# Side-chain swaps in a minibinder against a Corynebacterium helix-turn-helix domain protein

The surface this binder covers, on a helix-turn-helix domain protein from Corynebacterium, is an exposed β-strand edge and an adjoining patch of charged and small nonpolar side chains. The 69-residue minibinder pairs its third strand with that edge and lays its first helix across the patch.

Target sequence: MDLEQRIDALERRLAALEAQQPSLENGIISFQGDVLLEGRAYQYAWTRPADHLTGDAFFESLERVSALAHPIRHAILARLLEGPASVNDLVDSGISSSGTAYHHLSALQSAGWVRKIHGTFEIPPARVIPLLTIIAASEDNT

Starting binder sequence: SNEEKFRRNIESAIQTANELLENAGDDKEASATMTVDENGDVEIVVTIVGEYSSLVLRIRFFRDGSSSQ

Predicted structure:
């Protein structure tokens, strides 16, 4: 391949990358929250072009969203909104057995809803308002 | 203890801020600040701004819980 052919190939690849740039022509989606949870105040404001959410991000969200669809995981997350918890704390609260808690915590960690820090589990601070926003958006407004 | 819980909350918020800064794209302006006031209350602010996107996260911890007024 001569030099002109190599330059042409690079220009096509650059044009393809630039064409994937998001735009605002189809609007934006934003959400925000301002909450106080057990002595922790969270403020969060998030904005993206609508084309970002209706494109590849729509399908890439499936694992994160589907991880929430379980009653024990809801109970775990509800407890973690009160503060960090160990597996023993979850068992003592009556949420599940130890083995079941580890299973669901692992799934929540893989989806980014929970992380382990200093031997306890927590909802990462950046995920608190997004989680509550998903819950709010799921409400039946009939 | 309340002091241990307060310290862990701060460590958690610092870890989150570092992860957000590290994962911010090269096309973003990203910053984080931490302040401690005279009461010992802590505030961490992370701002990540791109041409078409933004994220602002502000986390505050009160040394005496929600009764610090």
């Amino acid at each position: 391949m001569d030099l002109e052919q190599r330059i042409d190939a690079l220009e096509r690849r650059l044009a393809a990358l630039e064409a994937q740039q998001p735009s605002l022509e189809n609007g934006i989606i934003s959400f925000q929250g301002d909450v106080l949870l057990e002595g922790r105040a969270y403020q969060y404001a998030w904005t993206r072009p609508a084309d970002h959410l209706t494109g590849d991000a729509f399908f890439e969200s499936l694992e994160r969203v589907s991880a929430l669809a379980h009653p024990i995981r809801h109970a775990i997350l509800a407890r973690l909104l009160e503060g960090p918890a160990s597996v023993n704390d979850l068992v003592d609260s009556g949420i599940s057995s130890s083995g079941t808690a580890y299973h669901h915590l692992s799934a929540l960690q893989s989806a980014g809803w929970v992380r382990k820090i200093h031997g306890t589990f927590e909802i990462p601070p950046a995920r608190v308002i997004p989680l509550l926003t998903i819950i709010a958006a799921s409400e039946d407004n009939t | 203890s309340n002091e241990e819980k307060f310290r862990r909350n701060i460590e958690s918020a610092i870890q989150t801020a570092n992860e957000l800064l590290e994962n911010a794209g090269d096309d973003k302006e990203a910053s984080a600040t931490m302040t401690v006031d005279e009461n010992g209350d802590v505030e961490i602010v992370v701002t990540i701004v791109g041409e078409y996107s933004s994220l602002v996260l502000r986390i505050r911890f009160f040394r005496d819980g929600s009764s610090s007024q």

Binder residues S54, V56, R58 and R60 make backbone hydrogen bonds with target T47, A45, Q43 and A41, respectively. From the helix, S12, T16 and E19 converge on target R115.

Every structure and binding outcome here comes from computation, with no experimental measurement behind it. Each step makes one or more swaps in the parent, the best design so far, and is judged against it.

## Step 1: E11D

E11, on the binder's first helix, hydrogen-bonds to target H118, and the swap shortens it by one methylene. Effect on affinity: essentially none expected.

D11 keeps the hydrogen bond and rests against the histidine, while binder N9 loses touch with target R40. Either acid seems able to reach H118. The starting design remains the parent.

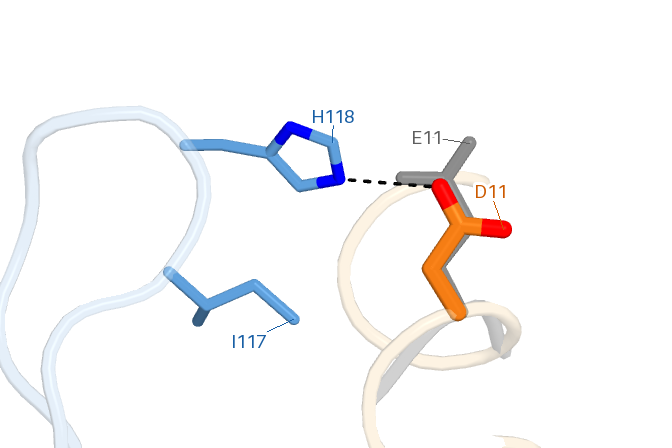
E11D beside target I117 and H118, with the old side chain in gray, the new one in orange and target residues in blue. Each close-up shows one of several predicted models, with close polar atoms joined by dashes; the description keeps to bonds found in a majority of the models.

## Step 2: T16Y/Y52T/G65N

Helix residue T16 hydrogen-bonds to target R115 and sits against P125 and A126. In the binder's loops, Y52 covers target P22, L24 and P49, and G65 grazes target G39. The thing to know about this trio is that it is predicted to weaken the interaction greatly.

Y16 spreads over target R115 and P124 through A126 but gives up the hydrogen bond to R115, and binder N9, E11 and Q15 all lose contacts. T52 still meets target L24 and P49, while N65 has no lasting partner. The bulky tyrosine may be displacing the helix, though its effect is not isolated. None of the swaps is kept.

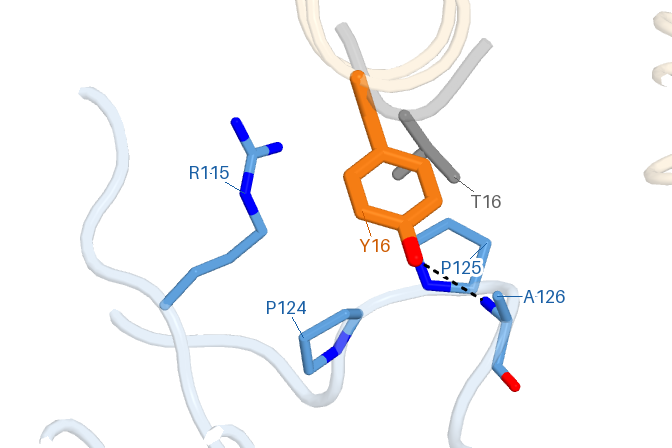
T16Y with target R115, P124, P125 and A126.

## Step 3: F62P

F62, just beyond the binder's third strand, lies against target G39 and A41. When introduced into this binder, F62P has no appreciable effect on predicted binding.

Proline only brushes G39, which suggests that the ring's contacts contribute little in this parent. F62 stays.

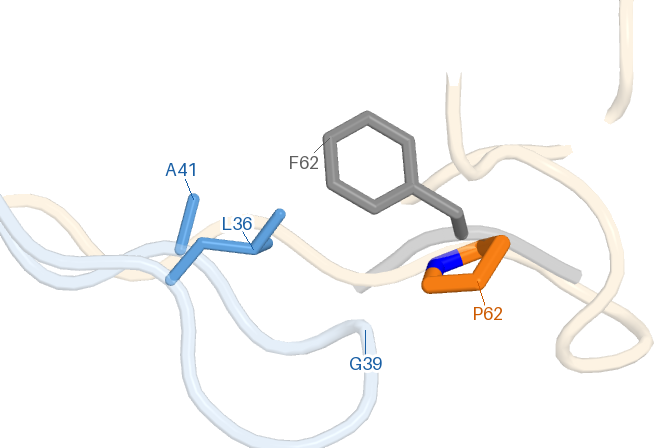
F62P near target L36, G39 and A41.

## Step 4: Q15L/V56E

Q15 on the helix leans on target R115, and V56 on the strand pairs with the backbone of target A45. The expected effect on affinity is beneficial.

L15 reaches target I117 as well as R115, while E56 simply keeps the backbone pairing. The added nonpolar contact is the likelier explanation, but neither swap is tested alone. Both go into the new parent.

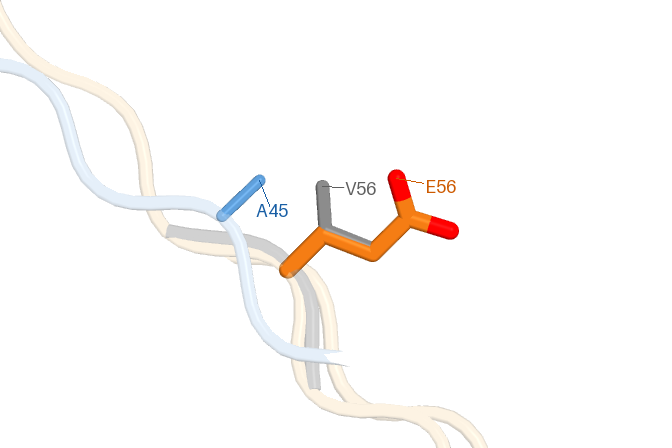
V56E opposite target A45.

## Step 5: L15K/T16D

These swaps put charges on the helix where L15 touches target R115 and I117, and where T16 meets R115, P125 and A126. The thing to know is that they sharply weaken the modelled interaction.

D16 forms a salt bridge with R115 and a hydrogen bond to the A126 backbone, but K15 loses I117, and binder R8 loses the hydrogen bond it makes to target T120 in the parent. Partly burying a carboxylate may cost more than the bridge repays, and lysine beside R115 may add repulsion. The parent stands.

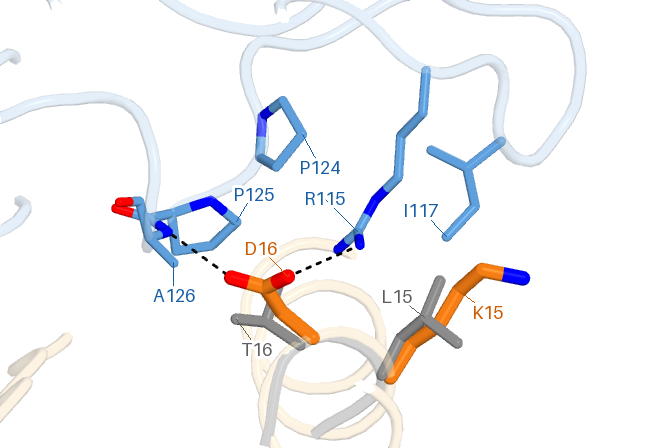
L15K and T16D among target R115, I117, P124, P125 and A126.

## Step 6: N9E/E19D

On the helix, N9 touches target R40 and E19 forms a salt bridge with target R115. When introduced together, N9E and E19D impair predicted binding.

E9 gains a salt bridge to R40, D19 keeps the one to R115, and binder S67 picks up target L36. However, binder R8 loses its bond to target T120 and L15 comes off R115. Perhaps the helix shifts to satisfy these charge pairs at its other residues' expense. Both swaps are dropped.

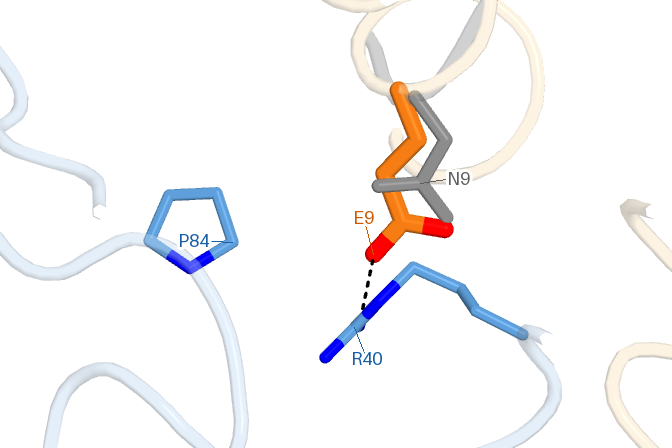
N9E with target R40 and P84.

## Step 7: K28P/Y52D

Both positions are in binder loops: K28 has no stable contact with the target, while Y52 lies across target P22, L24 and P49. Predicted effect on affinity: detrimental.

D52 retains only P49, P28 finds no partner, and binder L15 slips off target I117. The cost could come from lost aromatic packing or from proline constraining the binder's backbone, and this step cannot separate them. Neither swap goes forward.

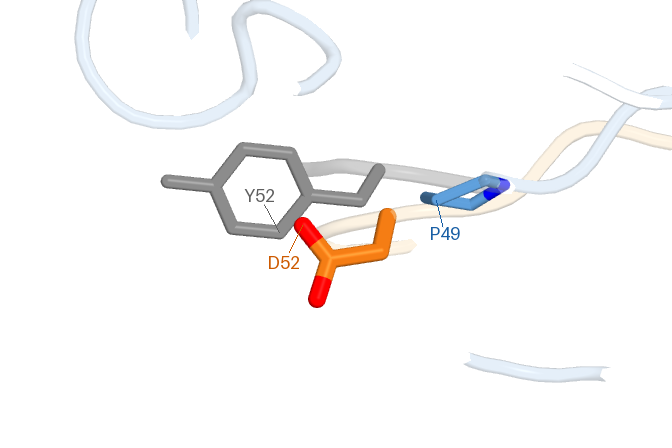
Y52D beside target P49, with the parent superimposed on the variant's pose.

## Step 8: S53D

S53, in the loop leading into the binder's third strand, touches target R48. The thing to know about S53D is that it leaves the computed interaction about where it was.

D53 adds a salt bridge to R48, and binder S67 meets target L36. Water probably competes well for these charges, leaving little net gain. The parent keeps its serine.

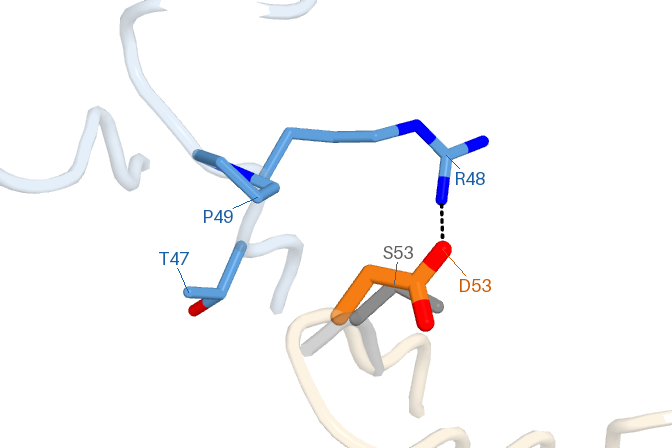
S53D alongside target T47, R48 and P49.

## Step 9: F61L

F61 ends the binder's third strand and rests on target R40. When introduced into this binder, F61L is predicted to improve binding.

L61 still contacts R40, and its neighbor F62 now makes a backbone hydrogen bond with target G39 and reaches L36. The smaller side chain appears to let the strand settle and extend its pairing. This variant becomes the parent.

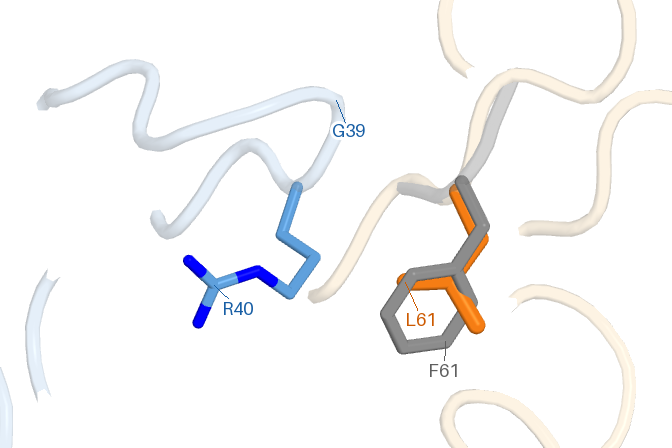
F61L next to target G39 and R40.

## Step 10: R8H/R58K

Helix residue R8 lies against target P84, hydrogen-bonds to T120 and forms a salt bridge with E122. Strand residue R58 engages target Q43 through both backbone and side chain. Little or no effect on affinity is expected.

H8 keeps P84, touches I117 and hydrogen-bonds to E122, plausibly making up for what arginine supplied. K58 reproduces the Q43 contacts. Both arginines stay in the parent.

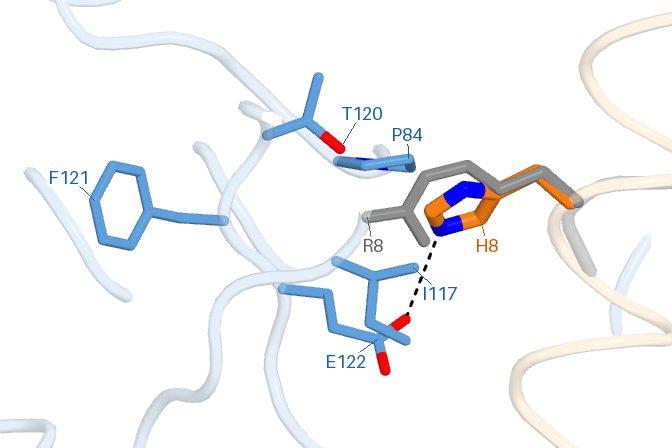
R8H with target P84, I117, T120, F121 and E122.

## Step 11: Y52D/E56T

Loop residue Y52 covers target P22, L24 and P49, and strand residue E56 pairs with target A45. The thing to know here is that the modelled interaction is about as strong as before.

D52 again holds only P49, and T56 preserves the backbone pairing. This casts some suspicion on K28P in step 7, although the parent differs and T56 could be compensating. The parent is unchanged.

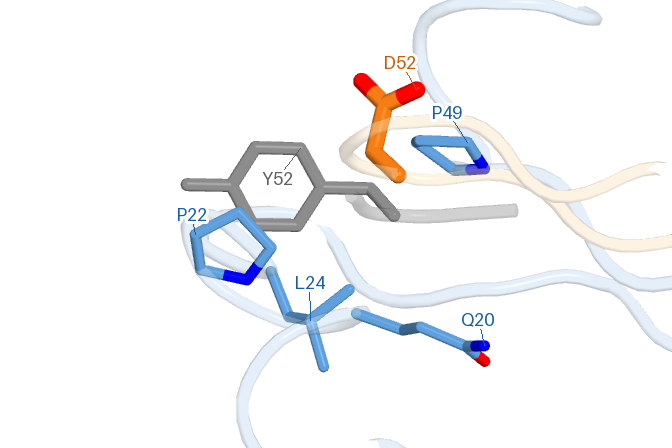
Y52D near target Q20, P22, L24 and P49.

## Step 12: R8V/L15Q/T16Y

All three swaps fall on the helix, where R8 engages target P84, T120 and E122, L15 touches R115 and I117, and T16 meets R115, P125 and A126. Introduced together, they severely impair predicted binding.

V8 touches only target H118, Q15 hardly reaches R115, and Y16 again lacks threonine's hydrogen bond to R115. Binder N9 and E11 lose their contacts too, although L57 and F62 gain some. The helix seems to be poorly seated, as in step 2, but any of the swaps could contribute. All are discarded.

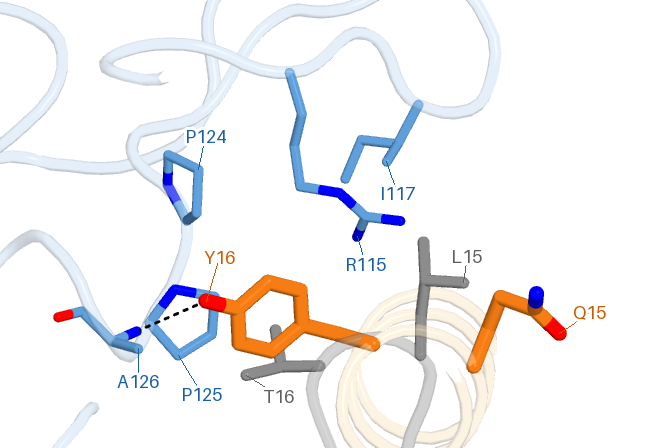
L15Q and T16Y with target R115, I117, P124, P125 and A126.

## Step 13: E11I/L57K

Helix residue E11 contacts and hydrogen-bonds to target H118, while strand residue L57 nestles against target Y44 and A126. Predicted effect on affinity: strongly detrimental.

The variant cannot be placed reliably on the target, so there are no new contacts to read. A lysine charge in the nonpolar site that L57 fills is a reasonable suspect, and isoleucine cannot make glutamate's hydrogen bond. The parent is retained.

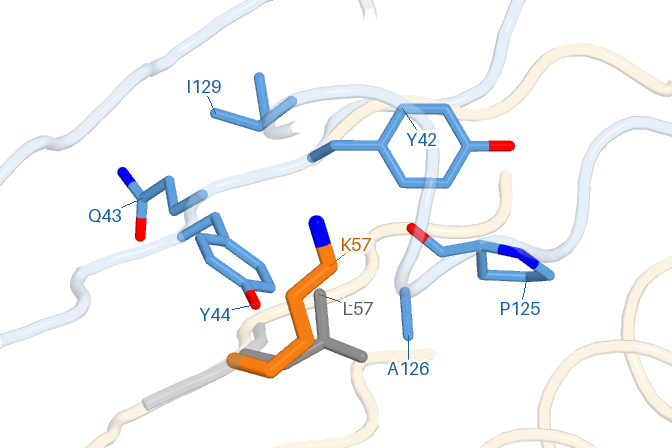
L57K, with the variant superimposed on the parent's pose, among target Y42, Q43, Y44, P125, A126 and I129.

## Step 14: I10L/E56L/I59M

Helix residue I10 has no persistent target contact. On the strand, E56 pairs with target A45, and I59 sits against target Y42 and P125. The thing to know about this set is that it strengthens the predicted interaction.

L56 adds packing against target Q43, M59 keeps isoleucine's partners, and L10 remains off the interface. Binder K5 gains a salt bridge with target E38, F62 takes over from N9 and L61 against target R40, and E11 packs less against H118. Better packing along the strand may be responsible, but no single swap can claim it. All three enter the parent.

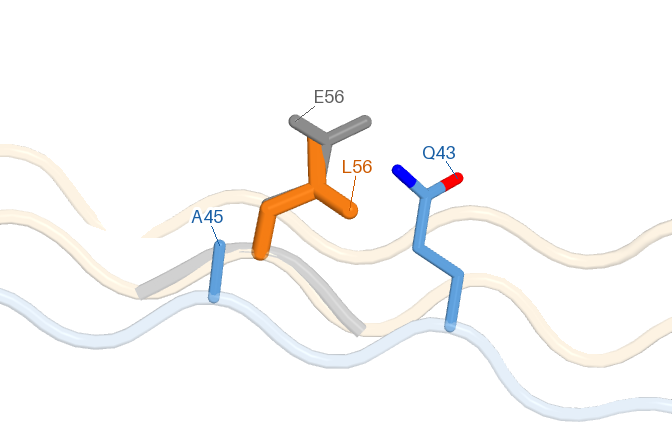
E56L across from target Q43 and A45.

## Step 15: Y52P

Binder Y52, still lying on target P22, L24 and P49, is now changed alone. When introduced into this parent, Y52P makes no real difference to predicted binding.

Proline touches only P49, and binder L56 loses its contact with target Q43. The tyrosine's broad footprint is apparently worth less than it looks. The swap is not carried forward.

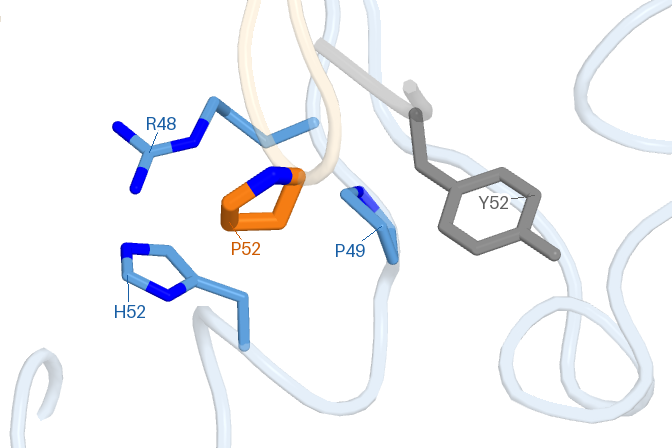
Binder swap Y52P near the target's R48, P49 and H52, with the parent superimposed on the variant's pose.

## Step 16: T16I/L57T

Helix residue T16 and strand residue L57 both touch target A126. T16 also engages target R115 and P125, and L57 lies against Y44. The expected effect on affinity is a large loss.

No trustworthy model of the complex emerges, so contacts cannot explain the result. Isoleucine lacks the hydroxyl that bonds to R115, and threonine offers less nonpolar surface than leucine; either or both could matter. Neither is kept.

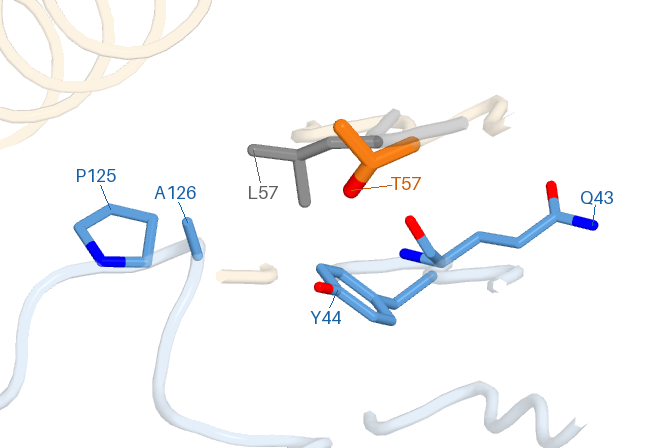
L57T, with the variant superimposed on the parent's pose, beside target Q43, Y44, P125 and A126.

## Step 17: G65D

G65, in a binder loop, only skims target E38 and G39. The thing to know about G65D is that it is predicted to leave the interaction essentially alone.

D65 makes no sustained contact with the target, so its charge presumably sits in solvent. Glycine stays.

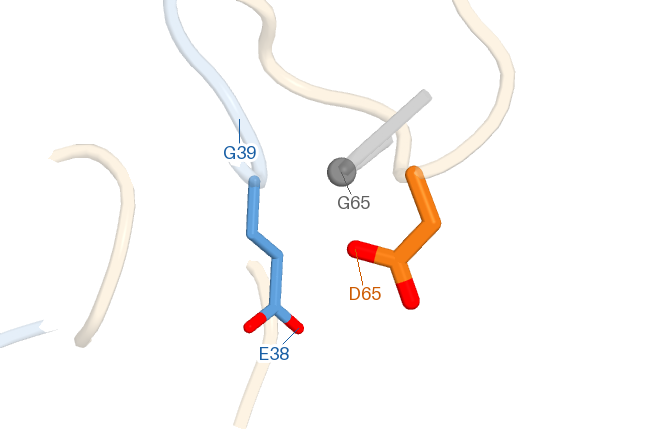
G65D near target E38 and G39.

## Step 18: G65L

The same glycine, at the fringe of target E38 and G39, now becomes leucine. When introduced into this binder, G65L has no notable effect on computed binding.

L65 does rest against E38, but a nonpolar contact with a peripheral acid probably offers little. The parent again keeps G65.

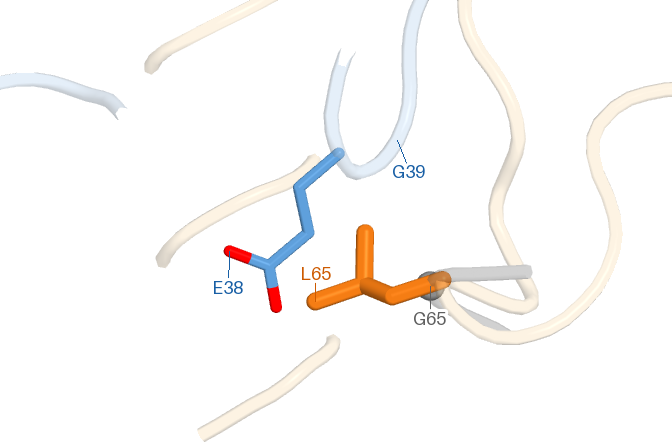
G65L near target E38 and G39.

## The best design: I10L/Q15L/V56L/I59M/F61L

The best design is the one from step 14, which builds on steps 4 and 9, with position 56 passing through glutamate on the way to leucine. It is predicted to bind far better than the starting design, and its interface is modelled with confidence.

Final binder sequence: SNEEKFRRNLESAILTANELLENAGDDKEASATMTVDENGDVEIVVTIVGEYSSLLLRMRLFRDGSSSQ

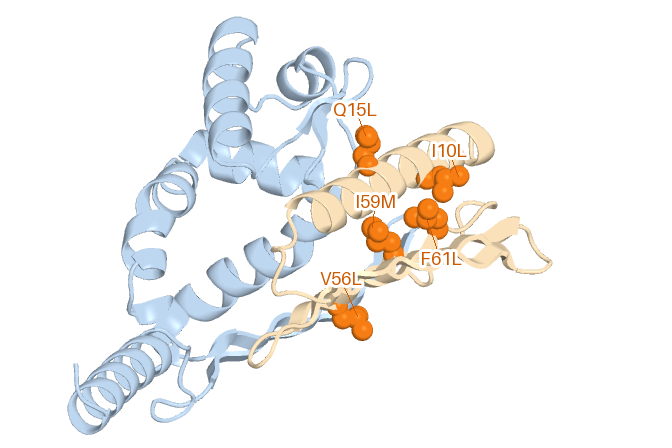
The whole final complex, with the target in pale blue, the binder in pale orange and side chains that differ from the start as orange spheres.

## What this target wants from a binder

The predictions favor a strand paired along the target's edge from T47 to G39, using the backbone of binder positions 54, 56, 58, 60 and 62. Those side chains have some freedom where tested: valine, glutamate, threonine and leucine all preserve the pairing at 56. Between them, the best design places nonpolar L55, L57 and M59 against target Y42, Y44, W46, P125 and A126. Leucine is favored over phenylalanine at 61, the only gain traced to a single swap.

On the helix, the favored arrangement surrounds target R115 with small hydroxyl-bearing S12 and T16 and acidic E19. L15 supplies nonpolar contact with target I117, position 8 a polar partner for E122, and position 11 an acid for H118.

The predictions argue against replacing binder T16 with a bulky, charged or purely nonpolar residue, or L57 with a polar one. Every large loss includes one of those changes, although always alongside other swaps. Added salt bridges are no guarantee of better predicted binding, and the single swaps at binder loop positions 52, 53, 62 and 65 change it little.